# A minibinder at the surface of RidA

The target was the enamine deaminase RidA.

Target sequence: MKTISIPNASSPAGHYSPAKVSGGLIFVSGILPIDPFDGTKSSDKDFAMQAELVLSTLELILNEAGSDLSKLLKVTVYVTNINDWDEFNRIYAAKLGAHKPARTVVPVKELHFGLKLELDAIAKE

Starting binder: SMKELLKAFKKVFAKMNLEEVEAALEIAERVQKKYGKRMSLPGKILHIDIYGTLVKLRREKAAQ

All structures and binding outcomes described here were predicted by computation, and none was measured.

## Along the third helix and beside it

The first mutant carried D49→Q in the binder's third helix. D49 had formed a hydrogen bond with the target's S56 and a salt bridge with its K95, while lying close to the like charge of its E59. Under this swap, predicted affinity barely moved, and the starting design remained the running best. Q49 kept only the bond to S56. Giving up the charge may have removed an attraction and a repulsion of similar weight.

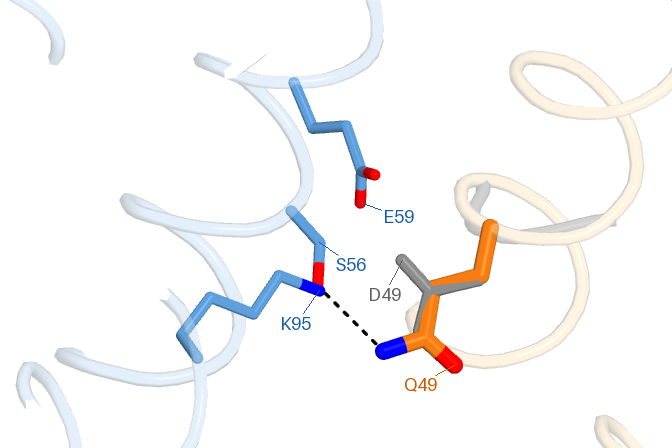
D49→Q beside the target's S56, E59 and K95, with the old side chain in gray, the new one in orange and target residues in blue. The close-ups each come from a single predicted structure, whose polar contacts are dashed; the text follows the consensus of the predictions, so the two can differ.

The swap P42→V replaced a proline early in the same helix that rested against the target's M49. With valine, the binder was predicted to hold the target more firmly, and this mutant became the running best. V42 still touched M49, and the binder's K44 gained a close contact with the target's D35. Valine may have fitted the methionine better, or its backbone NH, which proline lacks, may have let the helix settle differently.

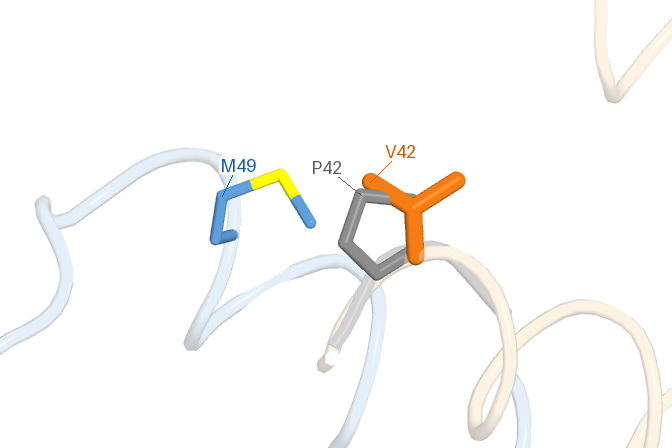
P42→V next to the target's M49.

Next came K44→R. The binder's lysine lay against D35 and T40 in a target loop and formed salt bridges with D35 and D38. The mutant was expected to bind less avidly than the running best and was set aside. R44 kept all these contacts, while elsewhere the binder's L41 reached the target's L53 and its E29 left the target's N8. The contacts did not clearly explain the loss, though arginine's broad, flat tip may have suited the loop less well than lysine's compact one.

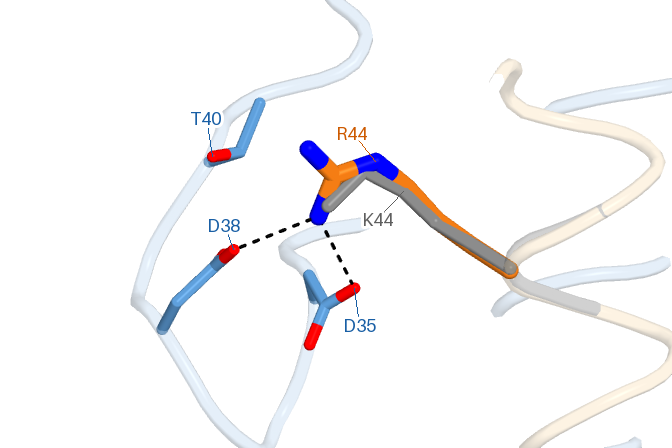
K44→R among the target's D35, D38 and T40.

K10→R altered a residue in the binder's first helix that had no lasting contact with the target. In silico, the swap left affinity about the same, and it was not kept. R10 formed a salt bridge with the target's E59, while the binder's E29 again lost touch with N8. Surface ion pairs compete with water and restrict flexible side chains, which may be why this one brought no clear benefit.

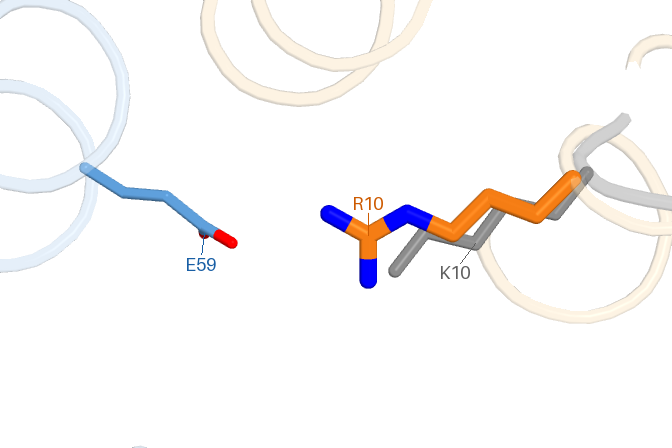
K10→R near the target's E59.

## The loop around F37

The binder's I48 was nestled between P36 and F37 of the target loop and S56 and L60 of a target helix. Under I48→M, predicted affinity fell steeply, and isoleucine stayed. M48 still touched P36 and S56, but exchanged F37 and L60 for L53 and T57. The binder also lost the close packing of K44 against D35 and T40, and of E29 against N8. Branched isoleucine probably filled the space between loop and helix in a way that the longer, unbranched methionine could not.

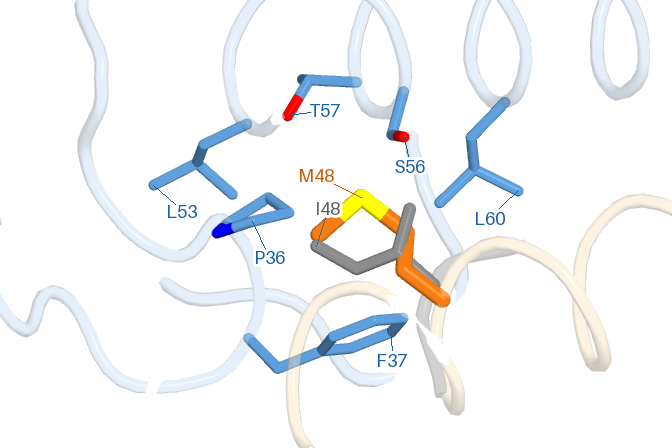
I48→M with the target's P36, F37, L53, S56, T57 and L60.

Q32→I changed a glutamine in the binder's second helix that leaned on the target's F37. With this swap, the modelled binder held the target far less firmly, so it was dropped. I32 still touched F37, but the binder's H47 no longer did. A branch close to the backbone may have disturbed the arrangement around the ring, so a more hydrophobic residue was not necessarily a better neighbor for it.

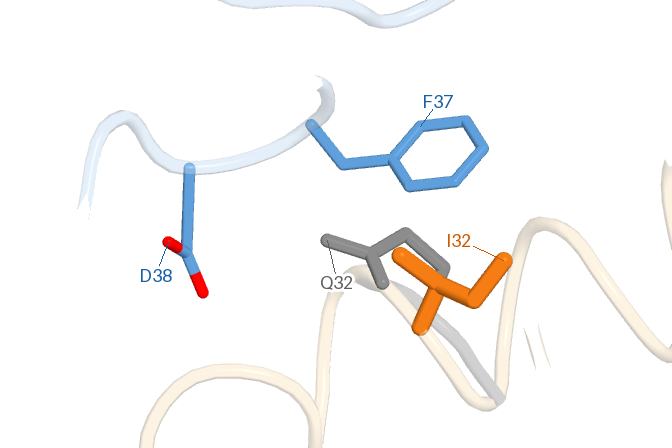
Q32→I beside the target's F37 and D38.

K44→I put a hydrophobic side chain in place of the lysine that paired with the target's D35 and D38 and touched its T40. This mutant was predicted to bind far less avidly than the running best and was discarded. No reliable bound arrangement emerged, so its contacts could not be described. Isoleucine cannot form salt bridges, and it presumably left the aspartates without a partner.

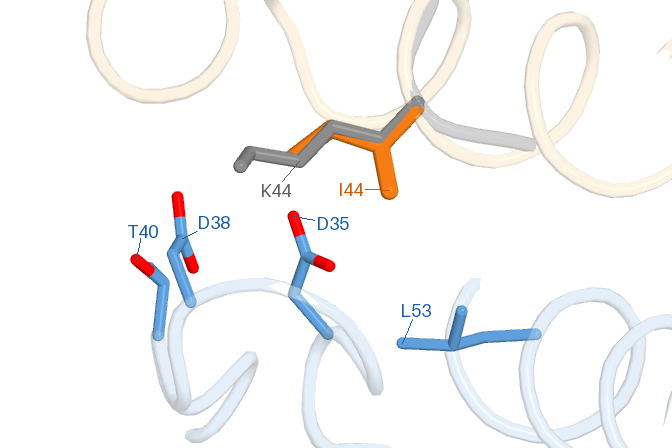
K44→I with the target's D35, D38, T40 and L53.

## Polar sites and the rim near N8

D49→A trimmed away the binder carboxylate that bonded to the target's S56 and K95 and sat near its E59. In silico, the swap lowered affinity sharply, and aspartate was retained. A49 made no persistent contact with the target. Glutamine had also given up the charge, but had kept the bond to S56 at no evident cost. The comparison suggested that a well-placed polar group mattered more here than the charge.

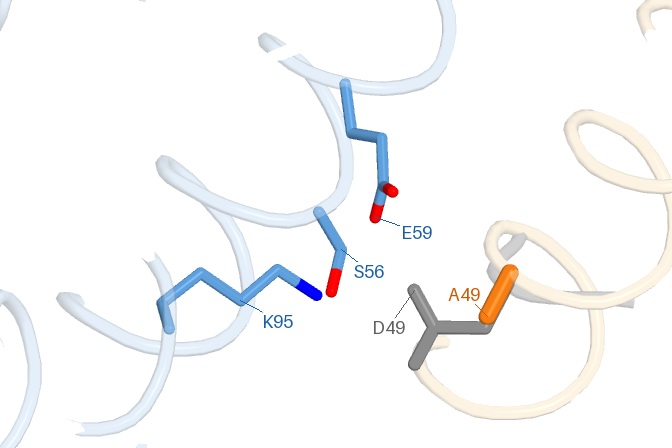
D49→A opposite the target's S56, E59 and K95.

Y51→W enlarged an aromatic residue in the binder's third helix that lay against the target's F37 and L60. Under this swap, computed affinity hardly changed, and the running best stood. W51 kept both partners, while the binder's L41 gained contact with the target's L53 and its K33 lost contact with N8. Either ring system seemed able to cover this hydrophobic patch.

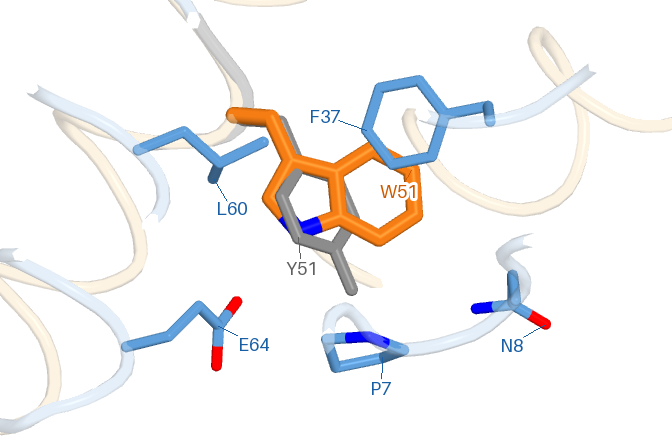
Y51→W with the target's P7, N8, F37, L60 and E64.

E29→K reversed the charge of a residue in the binder's second helix that touched the target's N8. With lysine, the binder was predicted to hold the target about as firmly, and the swap was not carried forward. K29 stayed against N8 and added a backbone hydrogen bond with it, and the binder's Q32 bonded to N8 as well. The neutral asparagine appeared indifferent to charge, and new bonds at this rim may simply have replaced bonds to water.

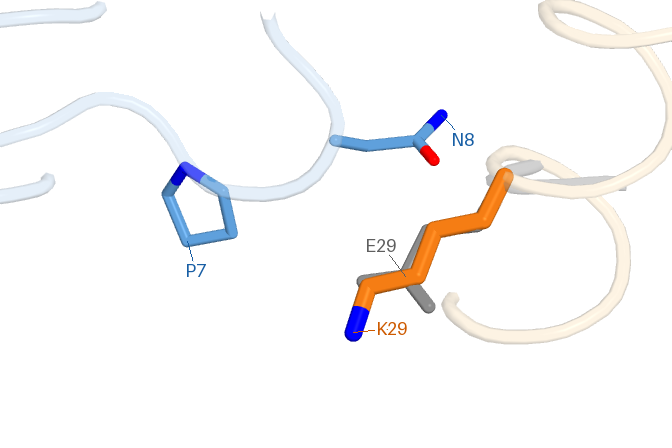
E29→K near the target's P7 and N8.

D49→H placed an imidazole ring where the binder's aspartate had engaged the target's S56 and K95, close to E59. The mutant was expected to bind much less avidly than the running best and was not kept. H49 pressed against S56 and hydrogen-bonded to both S56 and K95. However, the binder's V42 came away from the target's M49, and its I48 from F37. The rigid ring may have made its bonds at the expense of neighboring packing, a cost that flexible glutamine apparently avoided.

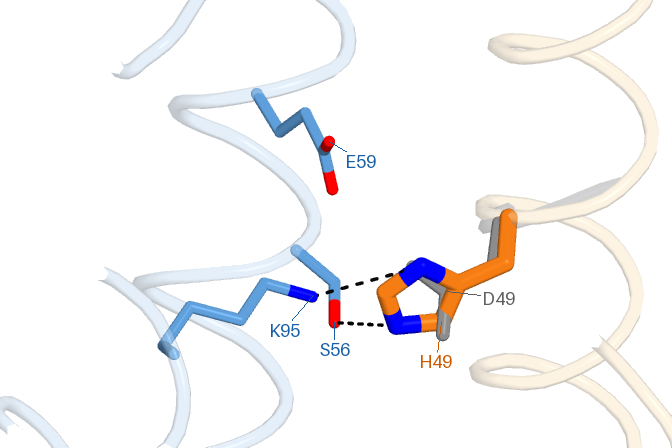
D49→H among the target's S56, E59 and K95.

K44→D reversed the charge of the binder residue that touched the target's T40 and formed salt bridges with its D35 and D38. In silico, affinity dropped steeply, and lysine stayed. The prediction gave no trustworthy placement of the binder. An aspartate would probably have been repelled by the acidic loop. Together with the isoleucine and arginine mutants, this suggested that positive charge was needed here and that its shape also counted.

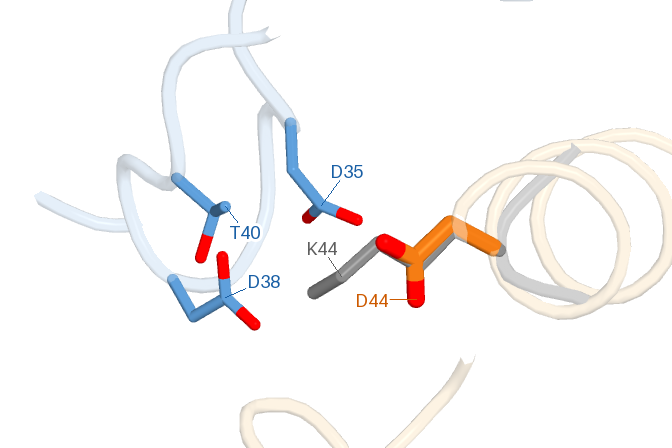
K44→D facing the target's D35, D38 and T40.

## Toward either end of the third helix

G52→S added a small side chain where the binder had offered only a backbone hydrogen bond to the target's N63. Under this swap, predicted affinity rose, and the mutant, which also carried V42, became the running best. S52 kept the backbone bond, added a side-chain bond to N63, and both touched the target's L60 and bonded to its backbone. The binder's E29 lost contact with N8. Serine probably filled a small gap while placing its hydroxyl within reach of polar partners, and it may also have steadied the helix relative to glycine.

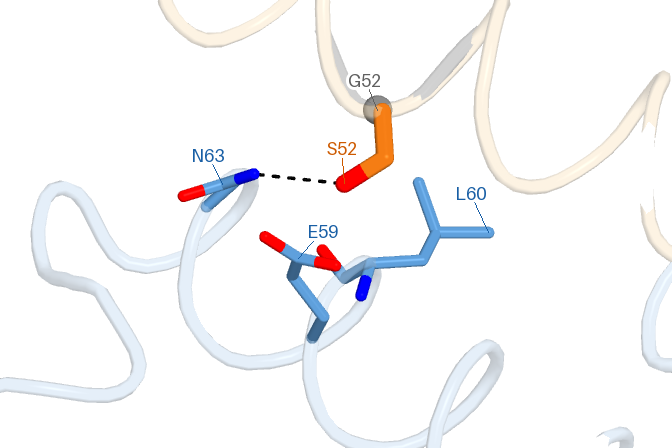
G52→S beside the target's E59, L60 and N63.

K44→R was then tried with S52 in place. The binder's lysine still paired with the target's D35 and D38 and lay against its T40. With arginine, the modelled binder again held the target less firmly, and the swap was set aside. R44 preserved these interactions and fitted closely against D35, while the binder's L41 once more reached L53. The contacts offered no explanation, but the repeated result supported a preference for lysine that went beyond charge.

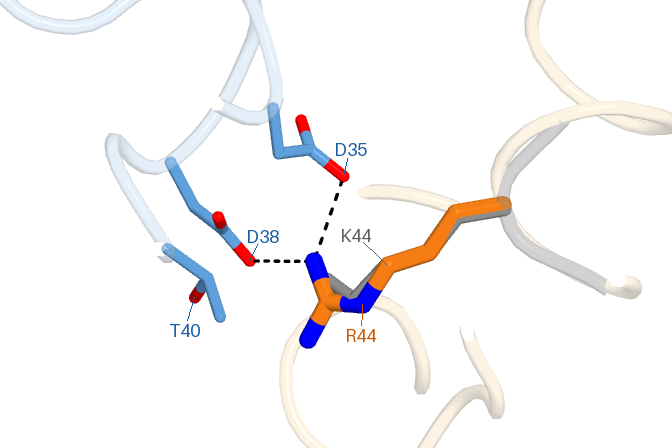
K44→R in the S52 binder, with the target's D35, D38 and T40.

Y51→W was also tried next to S52, replacing the tyrosine that covered the target's F37 and L60. This mutant was predicted to bind much as the running best did, and tyrosine was retained. W51 kept both contacts and extended to the target's N8. As with E29→K, extra contact with that residue seemed to be worth little.

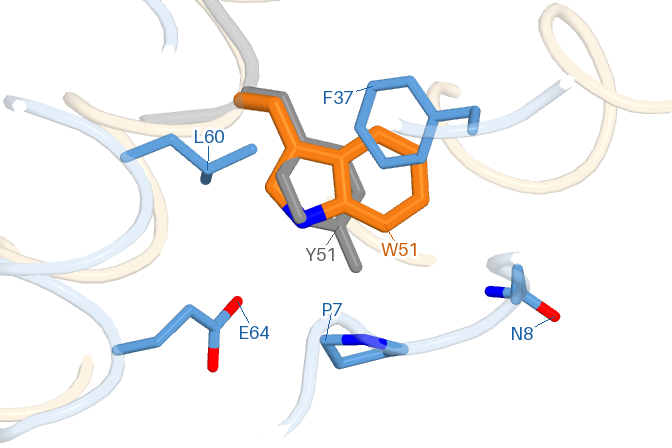
Y51→W in the S52 binder, with the target's P7, N8, F37, L60 and E64.

L41→M changed a leucine near the start of the binder's third helix that rested on the target's K45 and M49. In silico, the swap raised affinity, and the mutant became the running best. M41 kept both partners and reached the target's S42, while the binder's I45 gained contact with M49. Methionine's length and flexibility, which had been unfavorable at position 48, probably helped it follow the surface at this end of the interface.

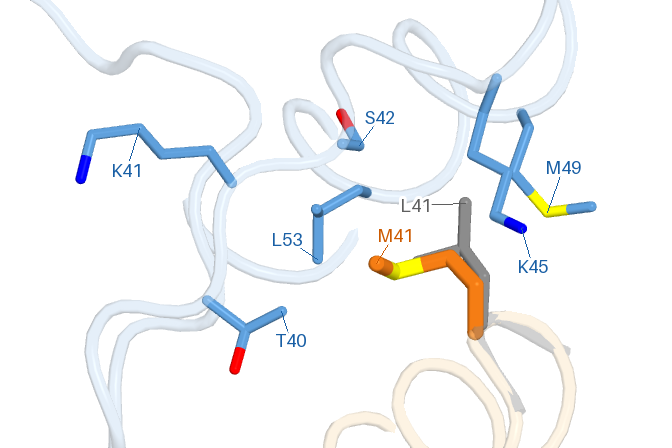
L41→M with the target's S42, K45 and M49 and their neighbors.

## The interface as a whole

The best design overall combined P42→V, G52→S and L41→M. It was predicted to bind far better than the starting design, and its interface was modelled with confidence.

Final binder: SMKELLKAFKKVFAKMNLEEVEAALEIAERVQKKYGKRMSMVGKILHIDIYSTLVKLRREKAAQ

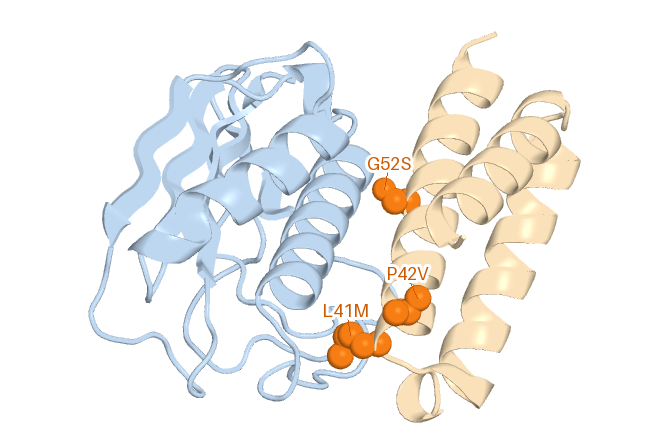
The final complex, with the target in pale blue, the binder in pale orange and the side chains that differ from the start as orange spheres.

The predictions favored a binder whose third helix carried most of the interface. At its center they favored branched I48, fitted among the target's P36, F37, S56 and L60, with the binder's Q32, H47 and an aromatic residue at 51, tyrosine or tryptophan, gathered around F37. Toward one end, the binder's M41, V42 and I45 supplied hydrophobic cover for the target's M49. Toward the other, small polar S52 engaged the target's L60 and N63.

The target's acidic D35 and D38 called for lysine at binder position 44, and its S56 for a hydrogen-bonding partner at 49, either aspartate or glutamine. The predictions disfavored arginine at 44 and, much more strongly, isoleucine or aspartate there. They also weighed heavily against methionine at 48, isoleucine at 32, and alanine or histidine at 49. Extra contacts with the target's N8 or E59 earned no clear gain, and the favored swaps were modest changes along the third helix that left the packing around F37 intact.